# Antibody replacements against a Rho termination factor-like domain protein

The target is a Rho termination factor-like N-terminal domain-containing protein, of which the sequence may represent one domain. The binder is an antibody Fv, with heavy-chain (HC) and light-chain (LC) residues numbered sequentially along each chain.

Target: MTYKVIKYFTDLQDNEYAYNVGDPFPREGLTVSKERLTELSTDNNRQNKPLIERVEEQTNYSDMKASELKELAKERDIEGFSHMKKSELIDALEGAE

Starting design: VH: EVQLQESGPSLVKPSQTLSLTCSVTGDSITRRIWNWIRKFPGNKLEYMGYIDHDGYTLYNPSLESRISITRDTSKNQYYLQLNSVTTEDTATYFCARNDRDVPMAYWGQGTTLTVSS VL: QAVVTQESALTTSPGETVTLTCRSSTGAVTTSNYANWVQEKPDHLFTGLIGGTSSRAPGVPARFSGSLIGDKAALTITGAQTEDEAIYFCALQYNGVRVFGGGTKLTVL

Backbone model:
């Protein structure tokens, strides 16, 4: 799981390391608990607001099998999906986002 | 770039309260971590504590009953208060700012305070 | 309470490599002690050099490096210069509490 910083803060559990907005969390070389990730990504922290957010995995459709893409297209009601090639499925799914 | 300047009295009597000011230019005290350190006669350093960008403080446990670090963001200043001083509190007092991952990267020039009757 | 120990004095020459050490009374120094090095030049001119064991502060010459060597934190000056003559303090963190060493007076002759 990867997170990015959405508000400036200093990490009291990591020698007051300063994070700017957009930085990856945790910093290179640091391992943190899931409890710490929850604390920083929710209001349940010293600043009473989310400081980090999970980086949503961009769905990389090119890494999926054509059968998986067809199943996804079916779930999204994409017309004609059963006859599409992989590249056509990818274009349709990206356009539906 | 960032400059820190300590100010305050040079002499305080035993049992009184020591009060010092750190004036900051070139940066805002609403960012980063702002420290107090003292250097005793005999060249020993003691970390006293900090105030952070949100006003959260952390103190050296040996001083916790006597120390207070506060700030005034409108003046861009932060302050040290040490209660019930003794001659053992005679020292040169420094303010310092952290950098991203280097604590106490930038220091003021220090101010010498003597506790004497 | 933890005691942090440094060499009281070291002498080197311009161009030489010198290593200052920082020992903990509680055991081996690790990255969790966040070794921090500061330099004091005459008239109370303090500058932070290294934090988090090895991270160099902006503007600090590349000849200064921090590491762990054996059970100690170390500050290495590769190619010492005459202006490096100073007192060097380390600080180690124990559960959020910073403890300074006694300082090493480095003489460069």
């Amino acid at each position: 799981m990867t997170y990015k910083v959405i508000k400036y803060f200093t990490d009291l559990q990591d020698n007051e390391y300063a994070y700017n907005v957009g930085d990856p969390f945790p910093r290179e070389g640091l391992t943190v608990s899931k409890e710490r990730l929850t604390e920083l990504s929710t209001d349940n922290n010293r600043q009473n607001k989310p400081l980090i957010e999970r980086v949503e995995e961009q769905t990389n459709y090119s890494d999926m099998k054509a059968s998986e893409l067809k199943e996804l297209a079916k779930e999204r009601d994409i017309e004609g999906f059963s006859h599409m090639k992989k590249s056509e499925l990818i274009d349709a799914l990206e356009g539906a986002e | 770039e960032v400059q820190l300047q300590e100010s305050g009295p040079s002499l305080v009597k035993p049992s009184q309260t020591l009060s010092l000011t750190c004036s900051v230019t070139g940066d805002s005290i609403t960012r980063r971590i702002w420290n107090w350190i003292r250097k005793f006669p005999g060249n020993k350093l003691e970390y006293m504590g900090y105030i952070d960008h949100d006003g959260y403080t952390l103190y050296n446990p040996s001083l916790e009953s006597r120390i207070s670090i506060t700030r005034d963001t409108s003046k861009n200043q932060y302050y040290l208060q040490l209660n019930s001083v003794t001659t053992e509190d005679t020292a040169t007092y420094f303010c310092a700012r952290n950098d991203r991952d280097v604590p106490m990267a930038y220091w003021g020039q220090g101010t010498t305070l003597t506790v004497s009757s | 309470q933890a005691v942090v120990t440094q060499e009281s004095a070291l002498t080197t020459s311009p161009g030489e490599t010198v290593t200052l050490t920082c020992r903990s009374s509680t055991g081996a120094v690790t990255t969790s002690n966040y070794a921090n090095w500061v330099q004091e030049k005459p008239d109370h001119l303090f500058t932070g050099l290294i934090g988090g064991t090895s991270s160099r502060a902006p503007g600090v010459p590349a000849r200064f490096s921090g590491s762990l060597i054996g059970d100690k934190a170390a500050l290495t000056i590769t190619g010492a210069q005459t202006e490096d003559e100073a007192i060097y303090f380390c600080a180690l963190q124990y559960n959020g509490v910073r403890v300074f060493g006694g300082g090493t007076k480095l003489t460069v002759l």

The site comprises target strand residues Phe9, Thr10, Glu16, Tyr17, Ala18 and Asp23, and loop residues Tyr8, Leu12 to Asn15, Arg27, Arg46 and Gln47. Every structure and binding effect described here is computed rather than measured.

Each design is built on and compared with the best so far, called the working design. Initially this is the starting antibody, which has no reliably modelled position on the target.

## HC His53Ser/Tyr56Leu/Arg100Lys and LC Gln93Leu

These replacements in CDR-H2, H3 and L3 are predicted to impair binding. Neither version docks convincingly, so no contacts are available to explain the decline.

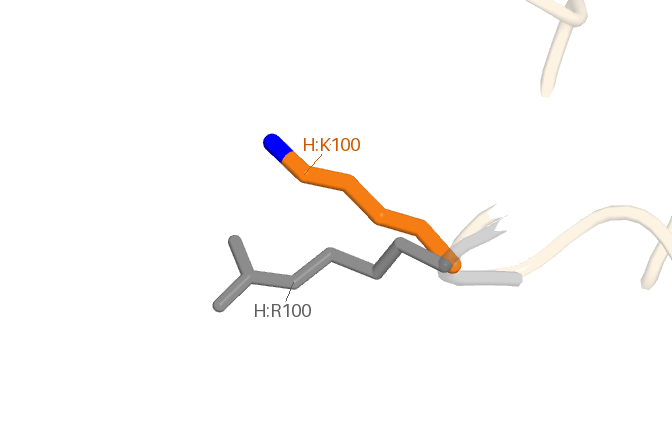
HC Arg100Lys, with the old binder laid onto the new pose and no target residue near enough to draw; close-ups show old side chains in gray, new ones in orange and target residues in blue. Each close-up shows one of several predicted models, with close polar atoms joined by dashes; the text goes by what most predictions agree on, which may be fewer bonds.

## HC Pro103Lys

Lysine at this CDR-H3 position leaves predicted binding essentially unchanged. A flexible, positive side chain replaces a rigid ring, but the antibody's placement remains uncertain and the replacement is not kept.

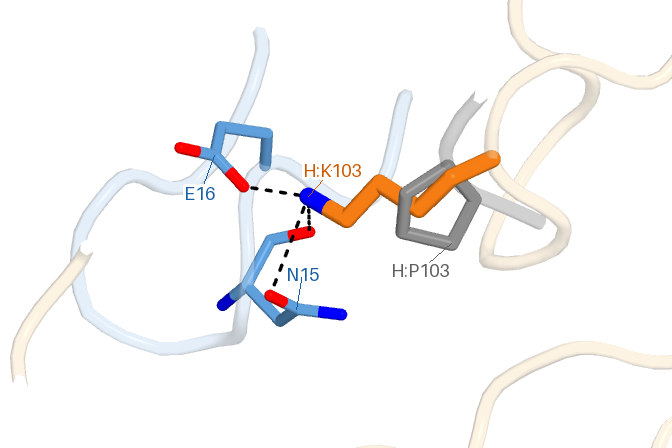
HC Pro103Lys with target Asn15 and Glu16.

## HC Arg32Phe/Arg100Trp and LC Tyr34Ala/Gln93Asp

This design, altered in CDR-H1, H3, L1 and L3, is predicted to bind worse. It becomes more negative overall and still lacks a dependable pose, leaving the cause unresolved.

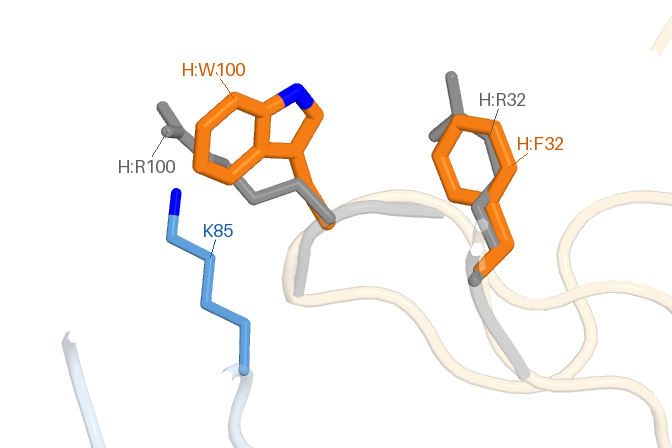
HC Arg100Trp and Arg32Phe with target Lys85, the old binder laid onto the new pose.

## HC Tyr50Phe

Removing this CDR-H2 hydroxyl is predicted to improve binding. A defined interface appears, with HC Phe50 packed against target Leu12 and Glu16. The hydroxyl may have been costly to bury or short of room, although the earlier model is too uncertain to tell. This becomes the working design.

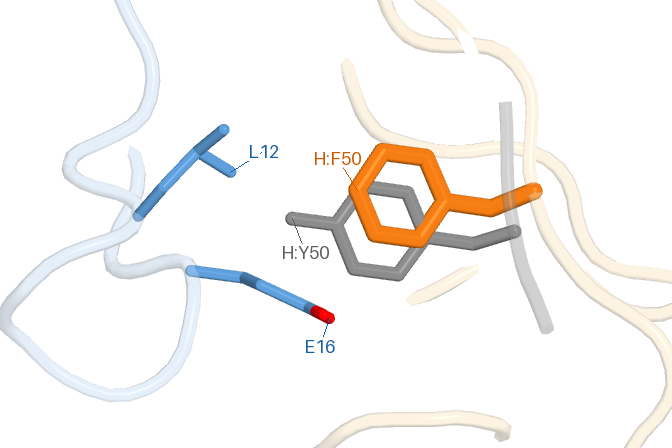
HC Tyr50Phe with target Leu12 and Glu16.

## HC Phe50His/Tyr56Asp/Asp101Thr and LC Gln93Ser

The predicted effect of this combination is strongly negative. In the working design, HC Phe50 lies against target Leu12 and Glu16, HC Tyr56 against Leu12 and Arg46, and HC Asp101 against Tyr17, while LC Gln93 hydrogen-bonds to Asn15. The variant has no dependable pose. More polar neighbours may suit Leu12 poorly, but no replacement can be singled out.

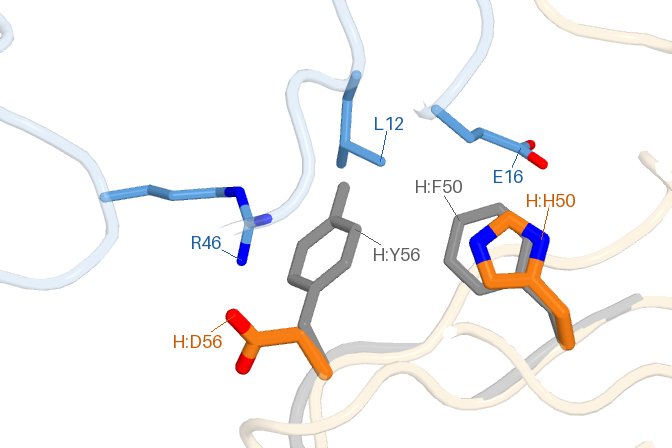
HC Phe50His and Tyr56Asp with target Leu12, Glu16 and Arg46, the variant laid onto the earlier pose.

## HC Asn98Leu

Leucine at this CDR-H3 position is predicted to be damaging. HC Asn98 hydrogen-bonds to target Glu16, which a similarly sized hydrocarbon side chain cannot do. The pose becomes uncertain, perhaps because a nonpolar group is a poor neighbour for the carboxylate.

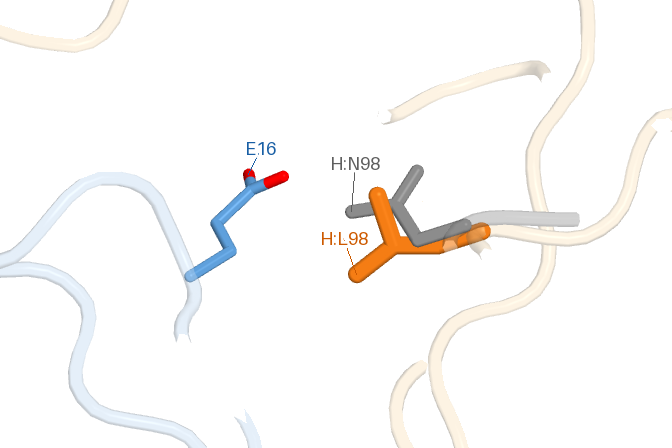
HC Asn98Leu with target Glu16.

## HC Ile33Asn/Tyr56Phe/Asn98Gln and LC Arg98Leu

Together, these replacements are predicted to impair binding severely. Three alter partners of target Glu16: HC Ile33 packs against it and Thr10, HC Asn98 hydrogen-bonds to it, and LC Arg98 forms a salt bridge. HC Tyr56 also loses its hydroxyl beside target Leu12 and Arg46. No reliable pose remains, plausibly because so much changes around the glutamate.

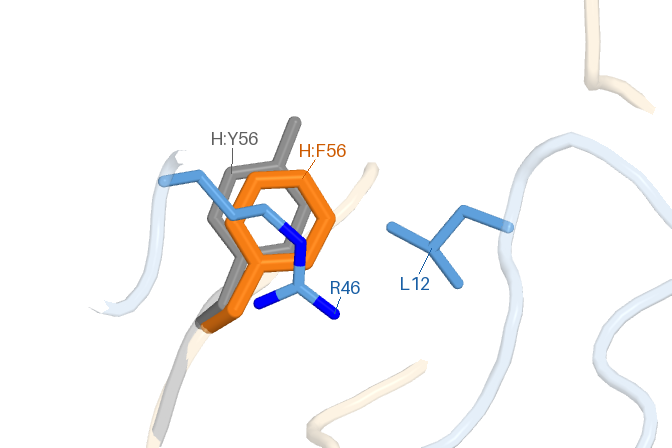
HC Tyr56Phe with target Leu12 and Arg46, the variant laid onto the earlier pose.

## HC Asn98Arg

With arginine here, the antibody is predicted to bind much worse. Although it could in principle replace the hydrogen bond to target Glu16 with a salt bridge, the design no longer docks convincingly. Taken with the leucine result, this suggests that the position favors a side chain both small and polar.

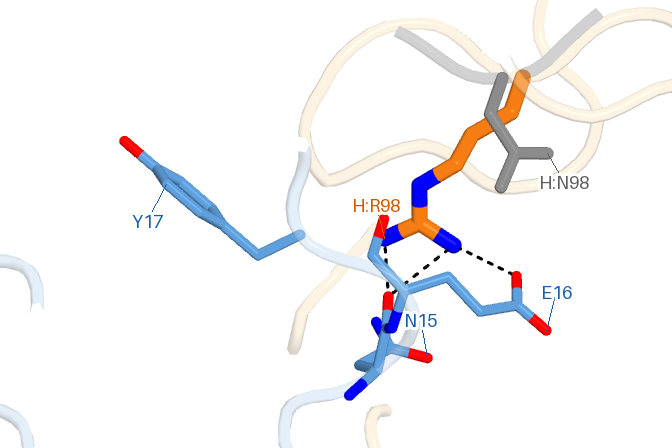
HC Asn98Arg with target Asn15, Glu16 and Tyr17.

## HC His53Tyr

This CDR-H2 replacement is predicted to improve binding greatly. Tyrosine retains histidine's packing against target Tyr8, Phe9 and Thr10 and adds a hydrogen bond to Gln47. Nearby, HC Asp52 gains packing and a hydrogen bond with Thr10, and HC Asp54 gains a salt bridge to Arg46. The longer, hydroxyl-tipped ring appears to seat the whole loop better. This is the new working design.

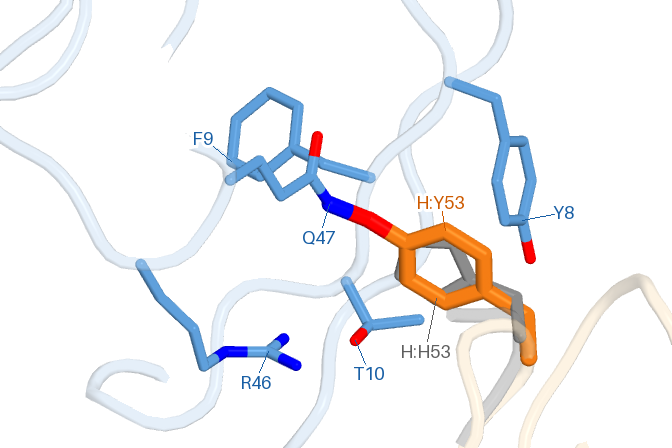
HC His53Tyr with target Tyr8, Phe9, Thr10, Arg46 and Gln47.

## HC Asn98His/Arg100Ser/Pro103Ile and LC Gly52Glu

This design is far inferior by the score. Beforehand, HC Asn98 hydrogen-bonds to target Glu16, while HC Arg100 packs against and hydrogen-bonds to Tyr17 and pairs backbone to backbone with Ala18. HC Pro103 rests on Asn15, which LC Gly52 only grazes. The variant's placement is uncertain, and the extensive change to CDR-H3 is a likely but unisolated cause.

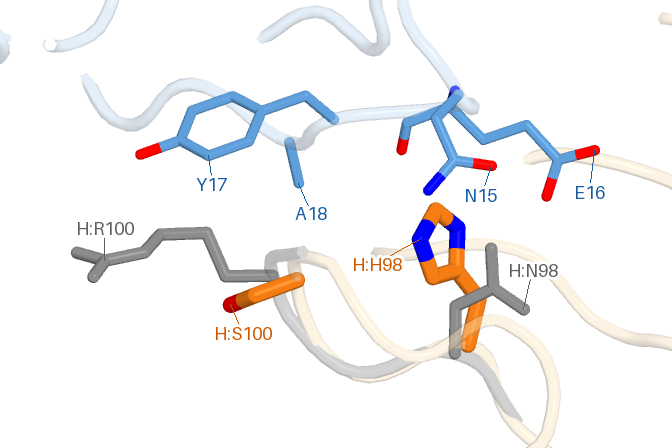
HC Arg100Ser and Asn98His with target Asn15, Glu16, Tyr17 and Ala18, the variant laid onto the earlier pose.

## HC Arg100Gly

Glycine at this CDR-H3 position is predicted to be very damaging. It removes the side chain lying against target Tyr17, and the defined pose disappears. Glycine could still form the backbone bond to Ala18, so that bond probably depends on support from the arginine side chain or on a less flexible loop.

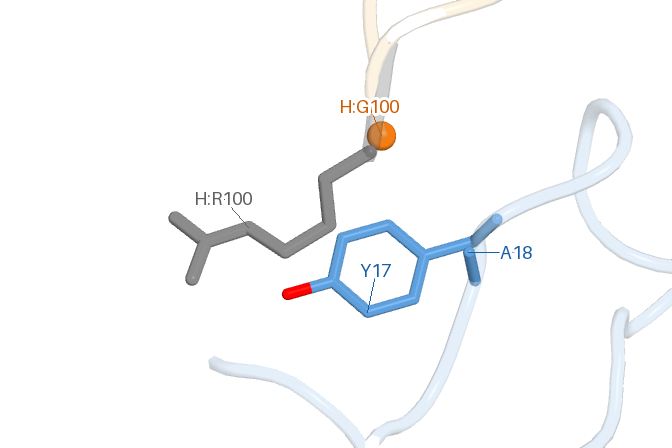
HC Arg100Gly with target Tyr17 and Ala18, the variant laid onto the earlier pose.

## LC Gln93Arg

The predicted effect of this CDR-L3 replacement is negative. Arginine keeps glutamine's hydrogen bond to target Asn15 and adds packing there, a hydrogen bond to the Leu12 backbone and a salt bridge to Glu16. New hydrogen bonds also join HC Tyr53 to the Thr10 backbone, LC Tyr34 to Asp14 and LC Arg98 to Asn15. However, HC Asp52 loses its contacts with Thr10, and HC Asn98 its bond to Glu16. These losses may outweigh the gains, and the replacement is not adopted.

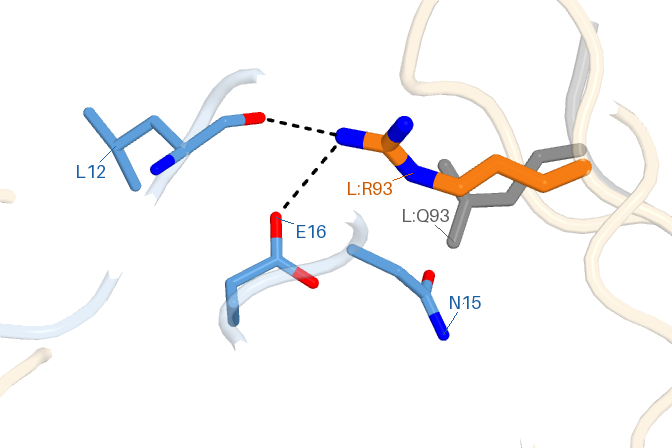
LC Gln93Arg with target Leu12, Asn15 and Glu16.

## HC Arg31Trp/Ile33Val/Asp52Gln and LC Gln93Arg

This combination is predicted to be advantageous. In CDR-H1, Trp31 packs against target Tyr8, which arginine only brushed, and the smaller Val33 keeps contact with Glu16 but leaves Thr10. HC Gln52 hydrogen-bonds to Thr10, giving up the aspartate's packing there and its salt bridge to Arg46. LC Arg93 makes the same contacts as before, and the same three hydrogen bonds appear elsewhere. HC Asn98 again releases Glu16, and HC Pro103 eases away from Asn15.

Since LC Gln93Arg alone is unfavorable, the HC replacements as a group make the difference, perhaps by preserving the bond from position 52 to Thr10 or by covering Tyr8. All four enter the working design.

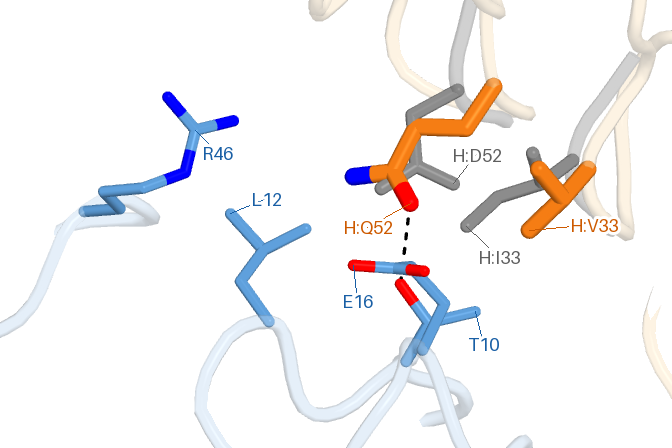
HC Asp52Gln and Ile33Val with target Thr10, Leu12, Glu16 and Arg46.

## LC Ser54Thr

This CDR-L2 replacement is predicted to be tolerated, with no appreciable change. Neither residue touches the target consistently, so the added methyl group presumably has little to act on. Serine stays.

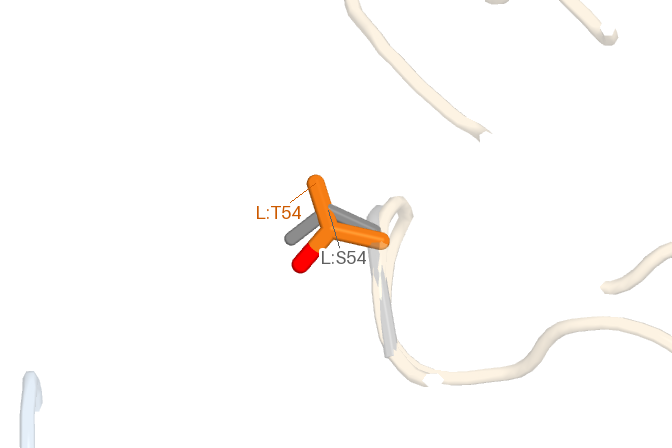
LC Ser54Thr, with no target residue near enough to draw.

## HC Phe50Trp/Tyr56Phe/Pro103Leu and LC Tyr34Lys

The resulting antibody is predicted to bind far worse. The replacements alter both HC rings against target Leu12, change a proline that skims Asn15, and remove LC Tyr34, which hydrogen-bonds to Asp14 and packs against Asp14 and Asn15. No dependable pose survives. Crowding by tryptophan and loss of the LC ring are both possible causes.

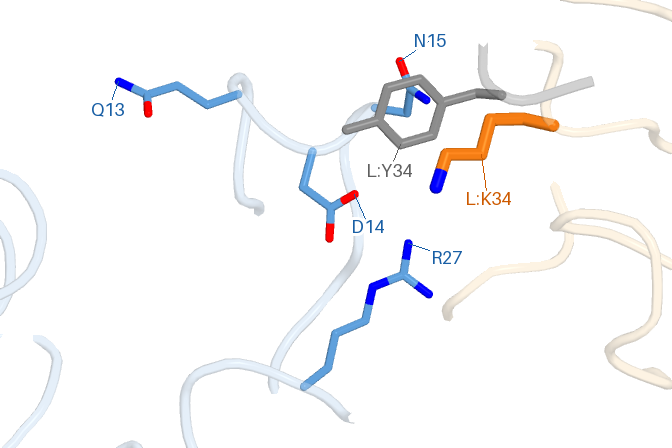
LC Tyr34Lys with target Gln13, Asp14, Asn15 and Arg27.

## HC Phe50Val

Valine at this CDR-H2 position is predicted to impair binding. It loses the ring's packing on target Leu12 and scarcely reaches Glu16. HC Val33 now touches Thr10 and HC Gln52 bonds to Glu16, but HC Tyr53 loses its bond to the Thr10 backbone and LC Arg93 its salt bridge to Glu16. Valine seems too small to fill the space and hold the neighbouring contacts in place.

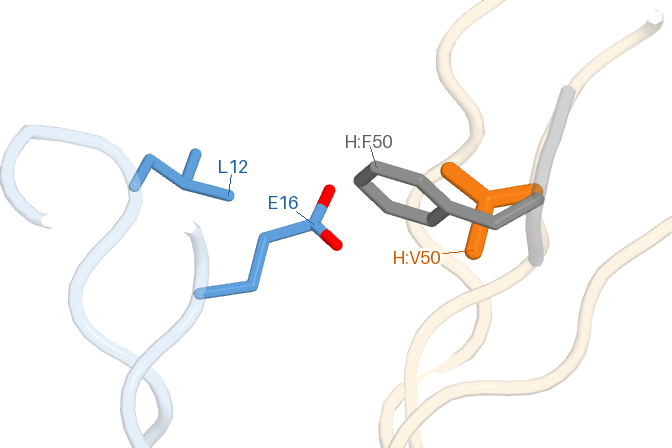
HC Phe50Val with target Leu12 and Glu16.

## HC Tyr53Ile

The isoleucine design is inferior by the score. It retains packing on target Tyr8 but loses Phe9, Thr10 and the hydrogen bonds to Gln47 and the Thr10 backbone. Together with the histidine result, this suggests that a ring supplies broad packing, while tyrosine's reach and hydroxyl add polar anchoring.

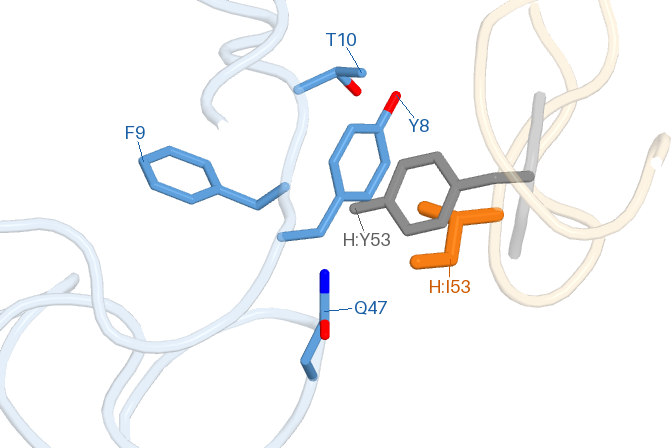
HC Tyr53Ile with target Tyr8, Phe9, Thr10 and Gln47.

## HC Arg100Ile

Isoleucine here is predicted to be highly damaging. In the working design, HC Arg100 forms a salt bridge with target Asp23 alongside its Tyr17 and Ala18 contacts, whereas the variant cannot be placed reliably. As neither glycine nor hydrophobic bulk substitutes, arginine's length and charged, hydrogen-bonding tip probably matter.

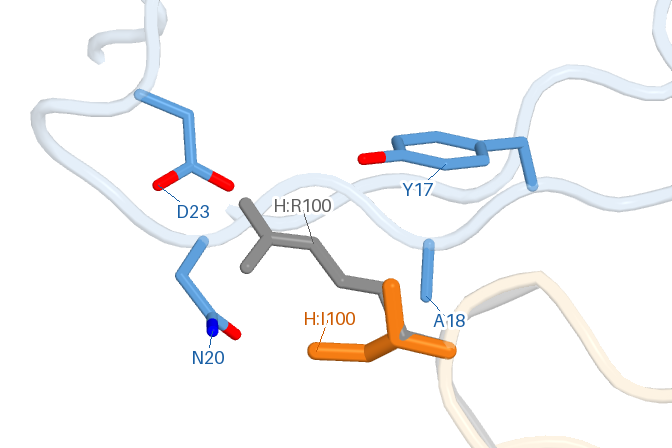
HC Arg100Ile with target Tyr17, Ala18, Asn20 and Asp23, the variant laid onto the earlier pose.

## What the target asks of a binder

The best design carries HC Arg31Trp/Ile33Val/Tyr50Phe/Asp52Gln/His53Tyr and LC Gln93Arg. It is predicted to bind far better than the starting antibody, through a confidently modelled interface.

Final design: VH: EVQLQESGPSLVKPSQTLSLTCSVTGDSITWRVWNWIRKFPGNKLEYMGFIQYDGYTLYNPSLESRISITRDTSKNQYYLQLNSVTTEDTATYFCARNDRDVPMAYWGQGTTLTVSS VL: QAVVTQESALTTSPGETVTLTCRSSTGAVTTSNYANWVQEKPDHLFTGLIGGTSSRAPGVPARFSGSLIGDKAALTITGAQTEDEAIYFCALRYNGVRVFGGGTKLTVL

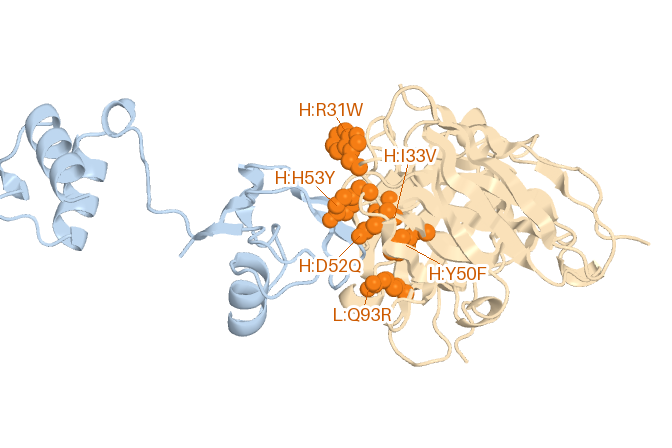
The final complex, with the target in pale blue, the binder in pale orange and side chains that differ from the start as orange spheres.

Single replacements give the clearest guidance. The predictions favor phenylalanine at HC 50 against target Leu12 and Glu16, tyrosine at HC 53 spanning Tyr8 to Thr10 and reaching Gln47, and arginine at HC 100 engaging Tyr17, Ala18 and Asp23. They also favor small, polar asparagine at HC 98, although its bond to Glu16 is absent from the final model.

Other contacts are less directly tested. HC Trp31 and the Arg32 backbone engage target Tyr8, HC Gln52 bonds to Thr10, HC Asp54 and Tyr56 meet Arg46, and HC Asp101 rests on Tyr17. LC Tyr34 covers Asp14 and Asn15, while LC Arg93 and Arg98 supply positive charge to Glu16, with Arg93 favored only alongside the accompanying HC replacements.

The predictions argue against tyrosine or valine at HC 50, isoleucine at HC 53, leucine or arginine at HC 98, and glycine or isoleucine at HC 100. Overall, they favor well-fitted rings over the target's Tyr8 to Leu12 stretch and positive charges near its acidic residues, provided that neighbouring contacts survive.